# Swapping residues in an antibody Fv against PleD

The target is the response regulator PleD.

Target sequence: MTTKRILIIDDDDGVRDIIQISLEVAAGWEVITACCGTEGLQLAQSEQPDAILLDVMMPDMDGATTFKRLQANPATQQIPTILLTAKAKMSEKQQFIALGVTGVITKPFEAMDLVDQIRTLLRWTN

Starting Fv, with VH and VL each numbered sequentially: VH: DVQLKQSGPGLVQPSQSLSITCTVSGFTLNNKPTHWVRQSPGKGLEWLGVIDSDDDKVYNAAFISRLTISKDNSKSQVFFKMNSLQANDTGIYYCGRERWQGVMHYWGQGTSVTVSS VL: DIQMTQTTSSLSASLGDRVTISCRASQDVRAFLNWYQQKPDGTVKLLIYYASSLYSGVPSRFSGSGSGTDYSLTISNLEQEDIATYFCQQNMIFPYTFGGGTKLEIK

Every structure and every effect on binding described here is computed, not measured.

## 1. What does VL A51S+F94P do?

VL A51 grazes target R123, while VL F94 lies against target M90 and Q94, its backbone hydrogen-bonding to Q94. The mutant is computed to be strongly unfavorable, so the start remains the working design. No reliable pose emerges. Proline may disrupt both the packing and the backbone bond, though neither swap is tested alone.

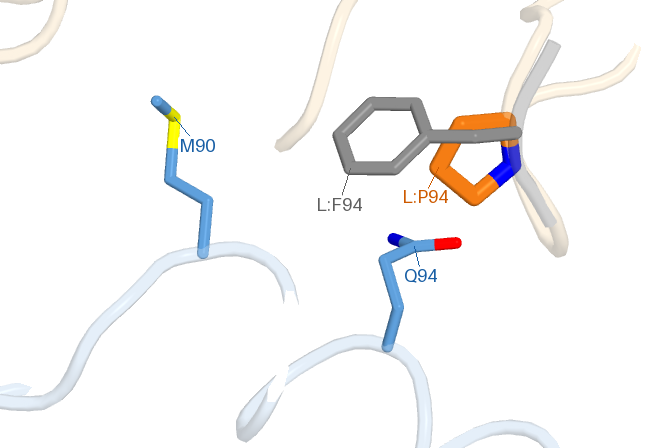
VL F94P overlaid on the earlier pose by target M90 and Q94, with the old side chain gray, the new orange and target residues blue. Each close-up shows one of several predicted models, with close polar atoms joined by dashes; the text counts only contacts that most of the models share.

## 2. How does VH V58I fare?

VH V58 rests against target M90. The swap is computed to be neutral and is not kept. Isoleucine makes the same contact, so its extra carbon apparently adds little.

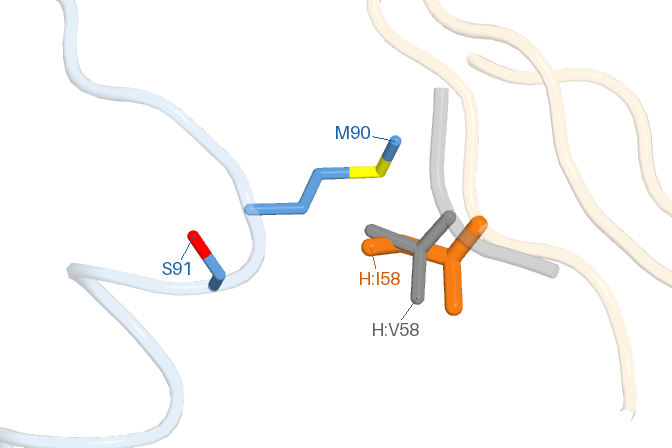
VH V58I beside target M90 and S91.

## 3. What comes of VH D54S+D56Y?

VH D54 touches target K87, and VH D56 meets target K89 and M90, hydrogen-bonding to the M90 backbone. Together the swaps are computed to be strongly unfavorable. Serine makes no lasting contact, while tyrosine keeps its neighbors but bonds to target S91 instead. Removing negative charge beside the lysines is a plausible cost.

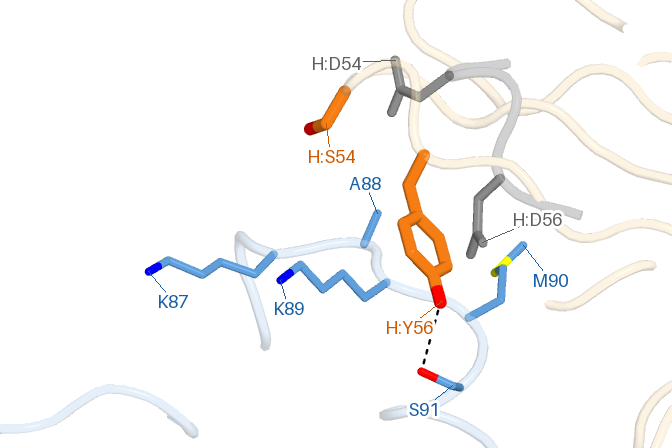
VH D54S+D56Y along target K87 through S91.

## 4. What happens with VL F94H?

This time VL F94, which contacts target M90 and Q94, changes alone. The result is computed to be unfavorable. Histidine retains Q94, backbone bond included, but loses M90, suggesting that the methionine prefers a nonpolar ring.

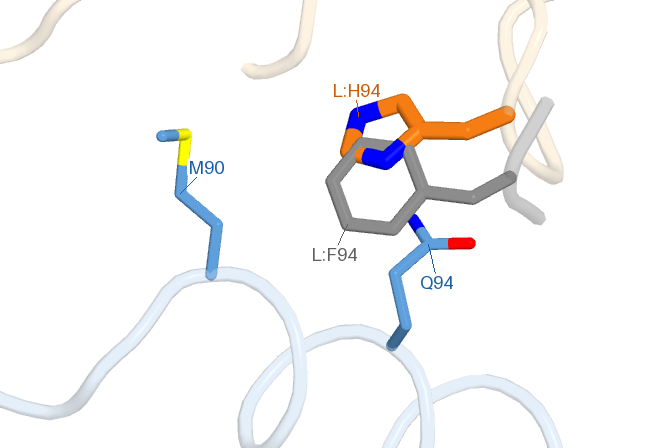
VL F94H with target M90 and Q94.

## 5. How does VL S52K+S53L turn out?

VL S52 and S53 only brush target R123 and T120, respectively. Enlarging both is computed to be unfavorable. Each new side chain makes fuller contact, but lysine brings positive charge next to arginine, which may outweigh the added packing.

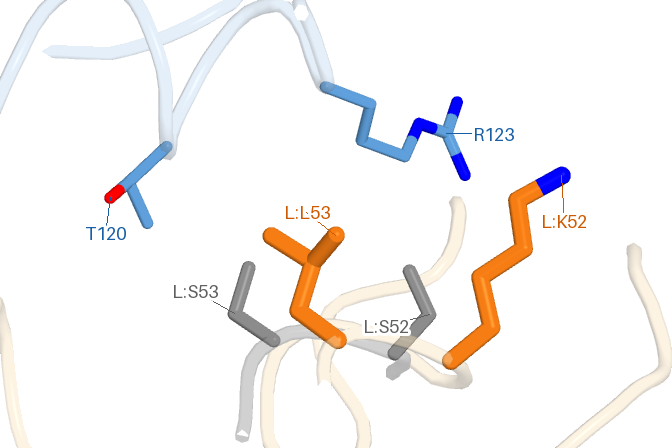
VL S52K+S53L near target T120 and R123.

## 6. What does VH V58A + VL Y55Q do?

VH V58 contacts target M90, whereas VL Y55 has no consistent target partner. This pair is computed to be neutral and is dropped. Alanine still reaches M90 and glutamine stays off the target, so bulk at VH 58 seems dispensable.

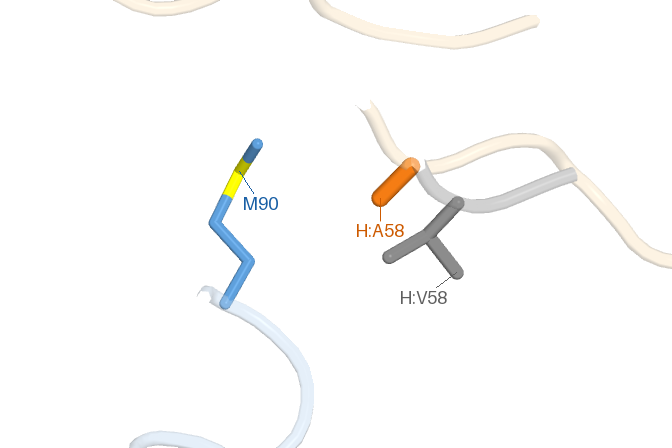
VH V58A next to target M90.

## 7. How does VH V50W fare?

VH V50 is another neighbor of target M90. Tryptophan here is computed to be strongly unfavorable. With no dependable pose there are no contacts to inspect, but the large ring probably crowds the space M90 occupies.

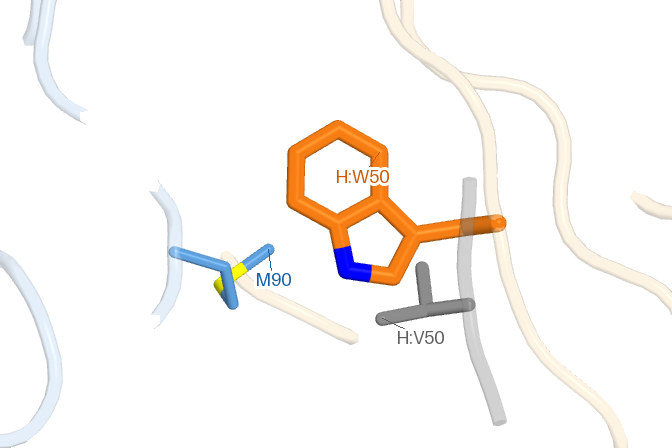
VH V50W and target M90.

## 8. What comes of VH W100Y + VL Y49H?

VH W100 covers target Q117 and T120, and the framework residue VL Y49 also meets T120. The mutant is computed to be neutral and is set aside. The new tyrosine contacts target T120 and L121, histidine only skims T120, and VH R99 gains a salt bridge to target D116. Gains and losses may cancel.

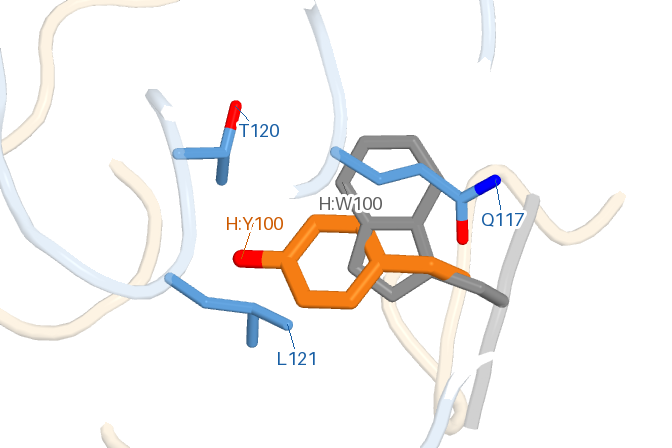
VH W100Y among target Q117, T120 and L121.

## 9. What happens with VH V58N + VL F32Y?

VH V58 sits against target M90, and VL F32 against target I97. With the pair computed to be neutral, the working design stands. Asparagine nearly lets go of M90, while tyrosine keeps I97 and hydrogen-bonds to the target T102 backbone. That bond may do little more than replace one to water.

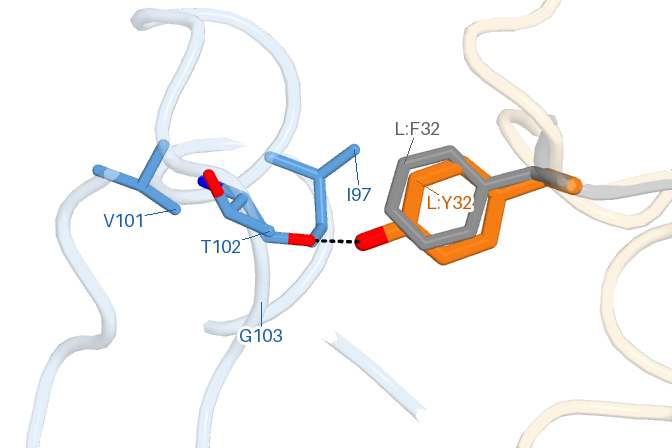
VL F32Y near target I97 and T102.

## 10. How does VH Q101R turn out?

VH Q101 lightly touches target I97 and V104. Arginine is computed to be neutral and is not adopted. It hydrogen-bonds to target Q94, but a charged side chain probably makes little use of the nonpolar surface nearby.

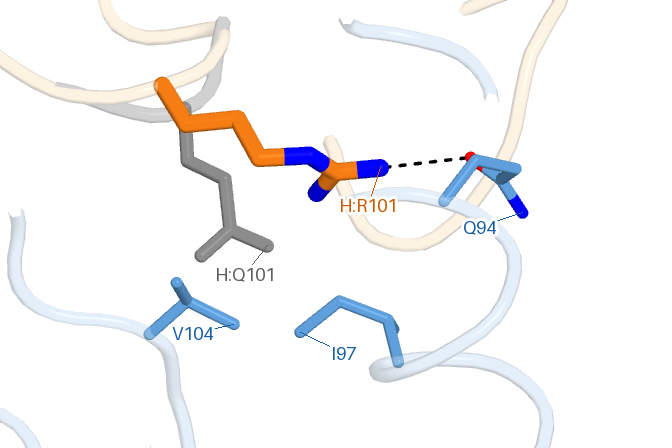
VH Q101R with target Q94, I97 and V104.

## 11. What does VL Y50M+S52P do?

VL Y50 spans target T120, L121 and R123 and bonds to the L121 backbone, while VL S52 grazes R123. The computed effect is neutral, and neither swap stays. Both new residues lean on R123 alone, suggesting that the tyrosine's wider contacts are replaceable.

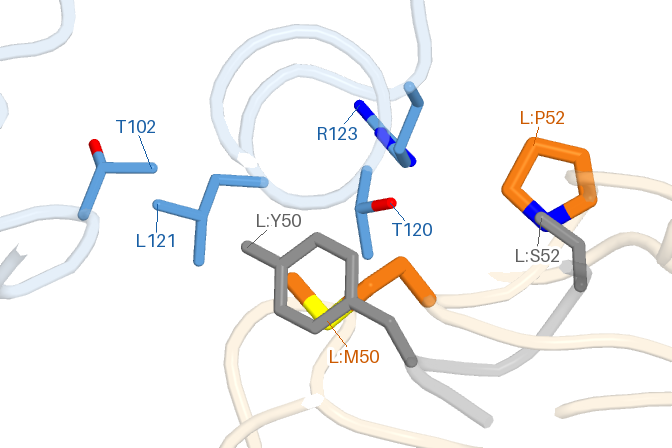
VL Y50M+S52P by target T120, L121 and R123.

## 12. How does VL R30S+A31F fare?

VL R30 hydrogen-bonds to the backbone of target I97, G100 and V101, and VL A31 just reaches target R123. This mutant is computed to be unfavorable. Phenylalanine settles against R123, but serine loses touch with the target. It is probably too short to reach the backbone carbonyls where the helix ends.

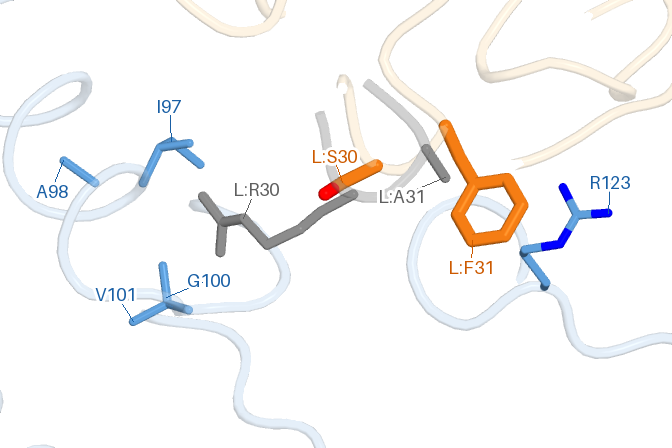
VL R30S+A31F with target I97, G100, V101 and R123.

## 13. What comes of VL Y50D?

VL Y50 lies across target T120, L121 and R123. Aspartate in its place is computed to be neutral and is not retained. It forms a salt bridge with R123, and the pose shifts: VL F94 loses target M90 and its bond to target Q94, while other binder residues pick up Q94. This looks like an even trade.

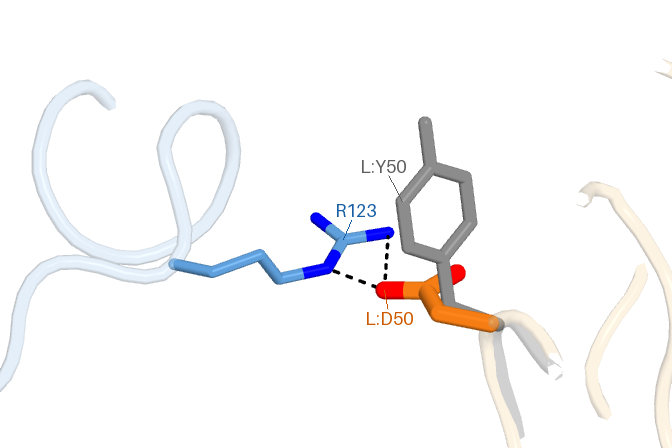
VL Y50D beside target R123, with the old binder overlaid on the new pose.

## 14. What happens with VH D54E + VL I93L?

VH D54 contacts target K87, and VL I93 brushes target Q94. The pair is computed to be favorable and becomes the working design. Leucine now fits against target Q94 and A98, while glutamate keeps the negative charge but only grazes K87. Leucine's different branching may help, though the two effects cannot be separated.

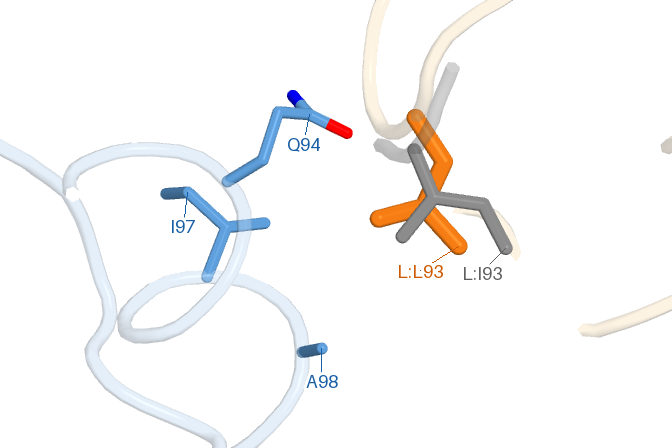
VL I93L near target Q94, I97 and A98.

## 15. How does VL R30V+Y49A turn out?

VL R30 now bonds to the backbone of target I97 and V101, and VL Y49 rests on target T120. Shortening both is computed to be strongly unfavorable, and neither swap is kept. Valine finds no stable contact and alanine scarcely reaches T120. As in mutant 12, the lost arginine bonds are a likely cause, but again a second swap may contribute.

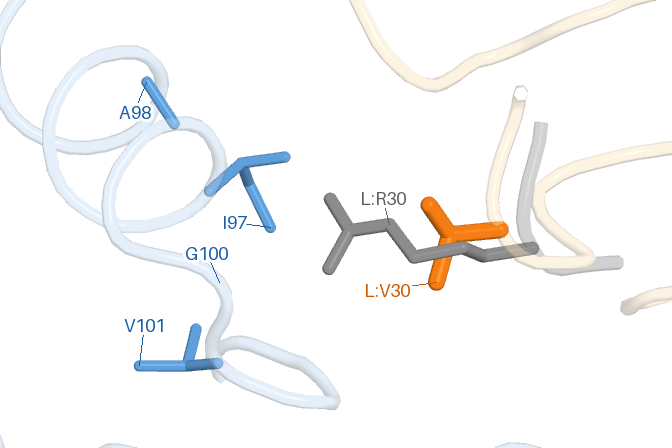
VL R30V by target I97, G100 and V101.

## 16. What does VH Q101Y do?

In the working design, VH Q101 only skims target I97. Tyrosine is computed to be favorable and is carried forward. It nestles among target M90, K93, Q94 and I97, and the VH contacts around M90 rearrange. A broad ring probably buries surface that neither glutamine nor arginine covers well.

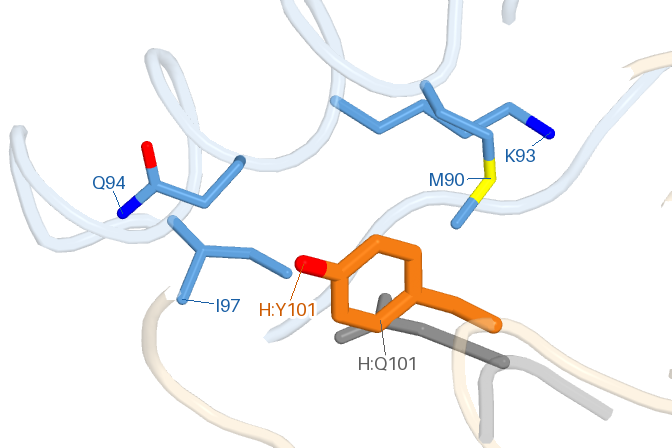
VH Q101Y among target M90, K93, Q94 and I97.

## 17. How does VL Y55Q fare?

VL Y55 still has no lasting target contact. The swap is computed to be favorable and joins the working design. Glutamine also stays off the target, while VH D56 and V58 regain target M90. The contacts do not explain the gain, and the same swap is part of neutral mutant 6, so its effect may depend on context.

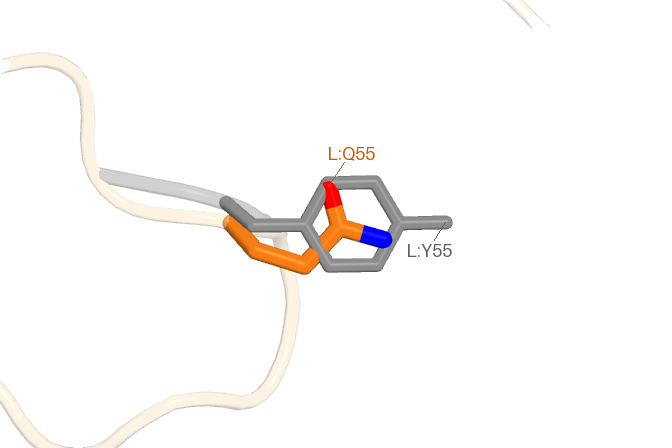
VL Y55Q, with no target residue close enough to draw.

## What the predictions favor against PleD

The best design carries VH D54E+Q101Y and VL Y55Q+I93L. It is computed to be far more favorable than the start, with a confidently predicted interface.

Final sequence: VH: DVQLKQSGPGLVQPSQSLSITCTVSGFTLNNKPTHWVRQSPGKGLEWLGVIDSEDDKVYNAAFISRLTISKDNSKSQVFFKMNSLQANDTGIYYCGRERWYGVMHYWGQGTSVTVSS VL: DIQMTQTTSSLSASLGDRVTISCRASQDVRAFLNWYQQKPDGTVKLLIYYASSLQSGVPSRFSGSGSGTDYSLTISNLEQEDIATYFCQQNMLFPYTFGGGTKLEIK

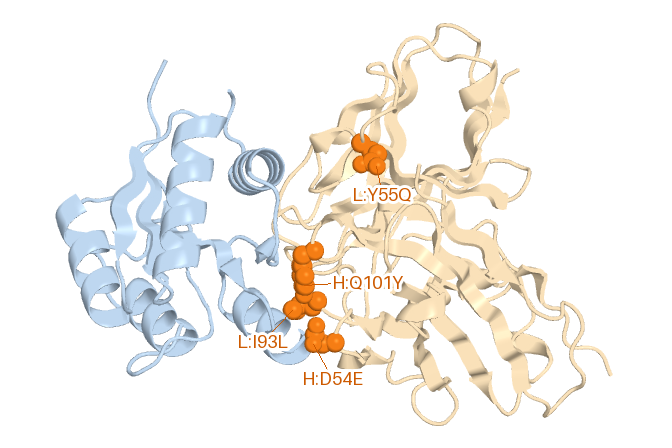
The final complex, with the target pale blue, the binder pale orange and side chains changed from the start as orange spheres.

The predictions favor a snug nonpolar seat for target M90, with a small side chain at VH 50 and phenylalanine at VL 94. Next door, they favor tyrosine at VH 101, which in the final model covers target K93, I97 and V104 and hydrogen-bonds to Q94. VL F32 and L93 extend this packing over target I97 and A98.

Polar contacts flank that center. Acids at VH 54 and 56 face target K87 and K89, with VH E54 ultimately forming a salt bridge to K87, and VL R30 holds the target backbone at I97 and V101. These look worth preserving, although the evidence comes from paired swaps. On the target's D113 to L121 helix, VH R99 pairs with D113, and VH W100, VL Y49 and VL Y50 gather around T120.

There is room to vary VH 58 and VL 50, where several different side chains leave predicted binding about the same. The predictions argue against tryptophan at VH 50 and histidine at VL 94. Less certainly, they also disfavor proline at VL 94, shortening VL R30, removing both VH acids, and placing a lysine beside target R123.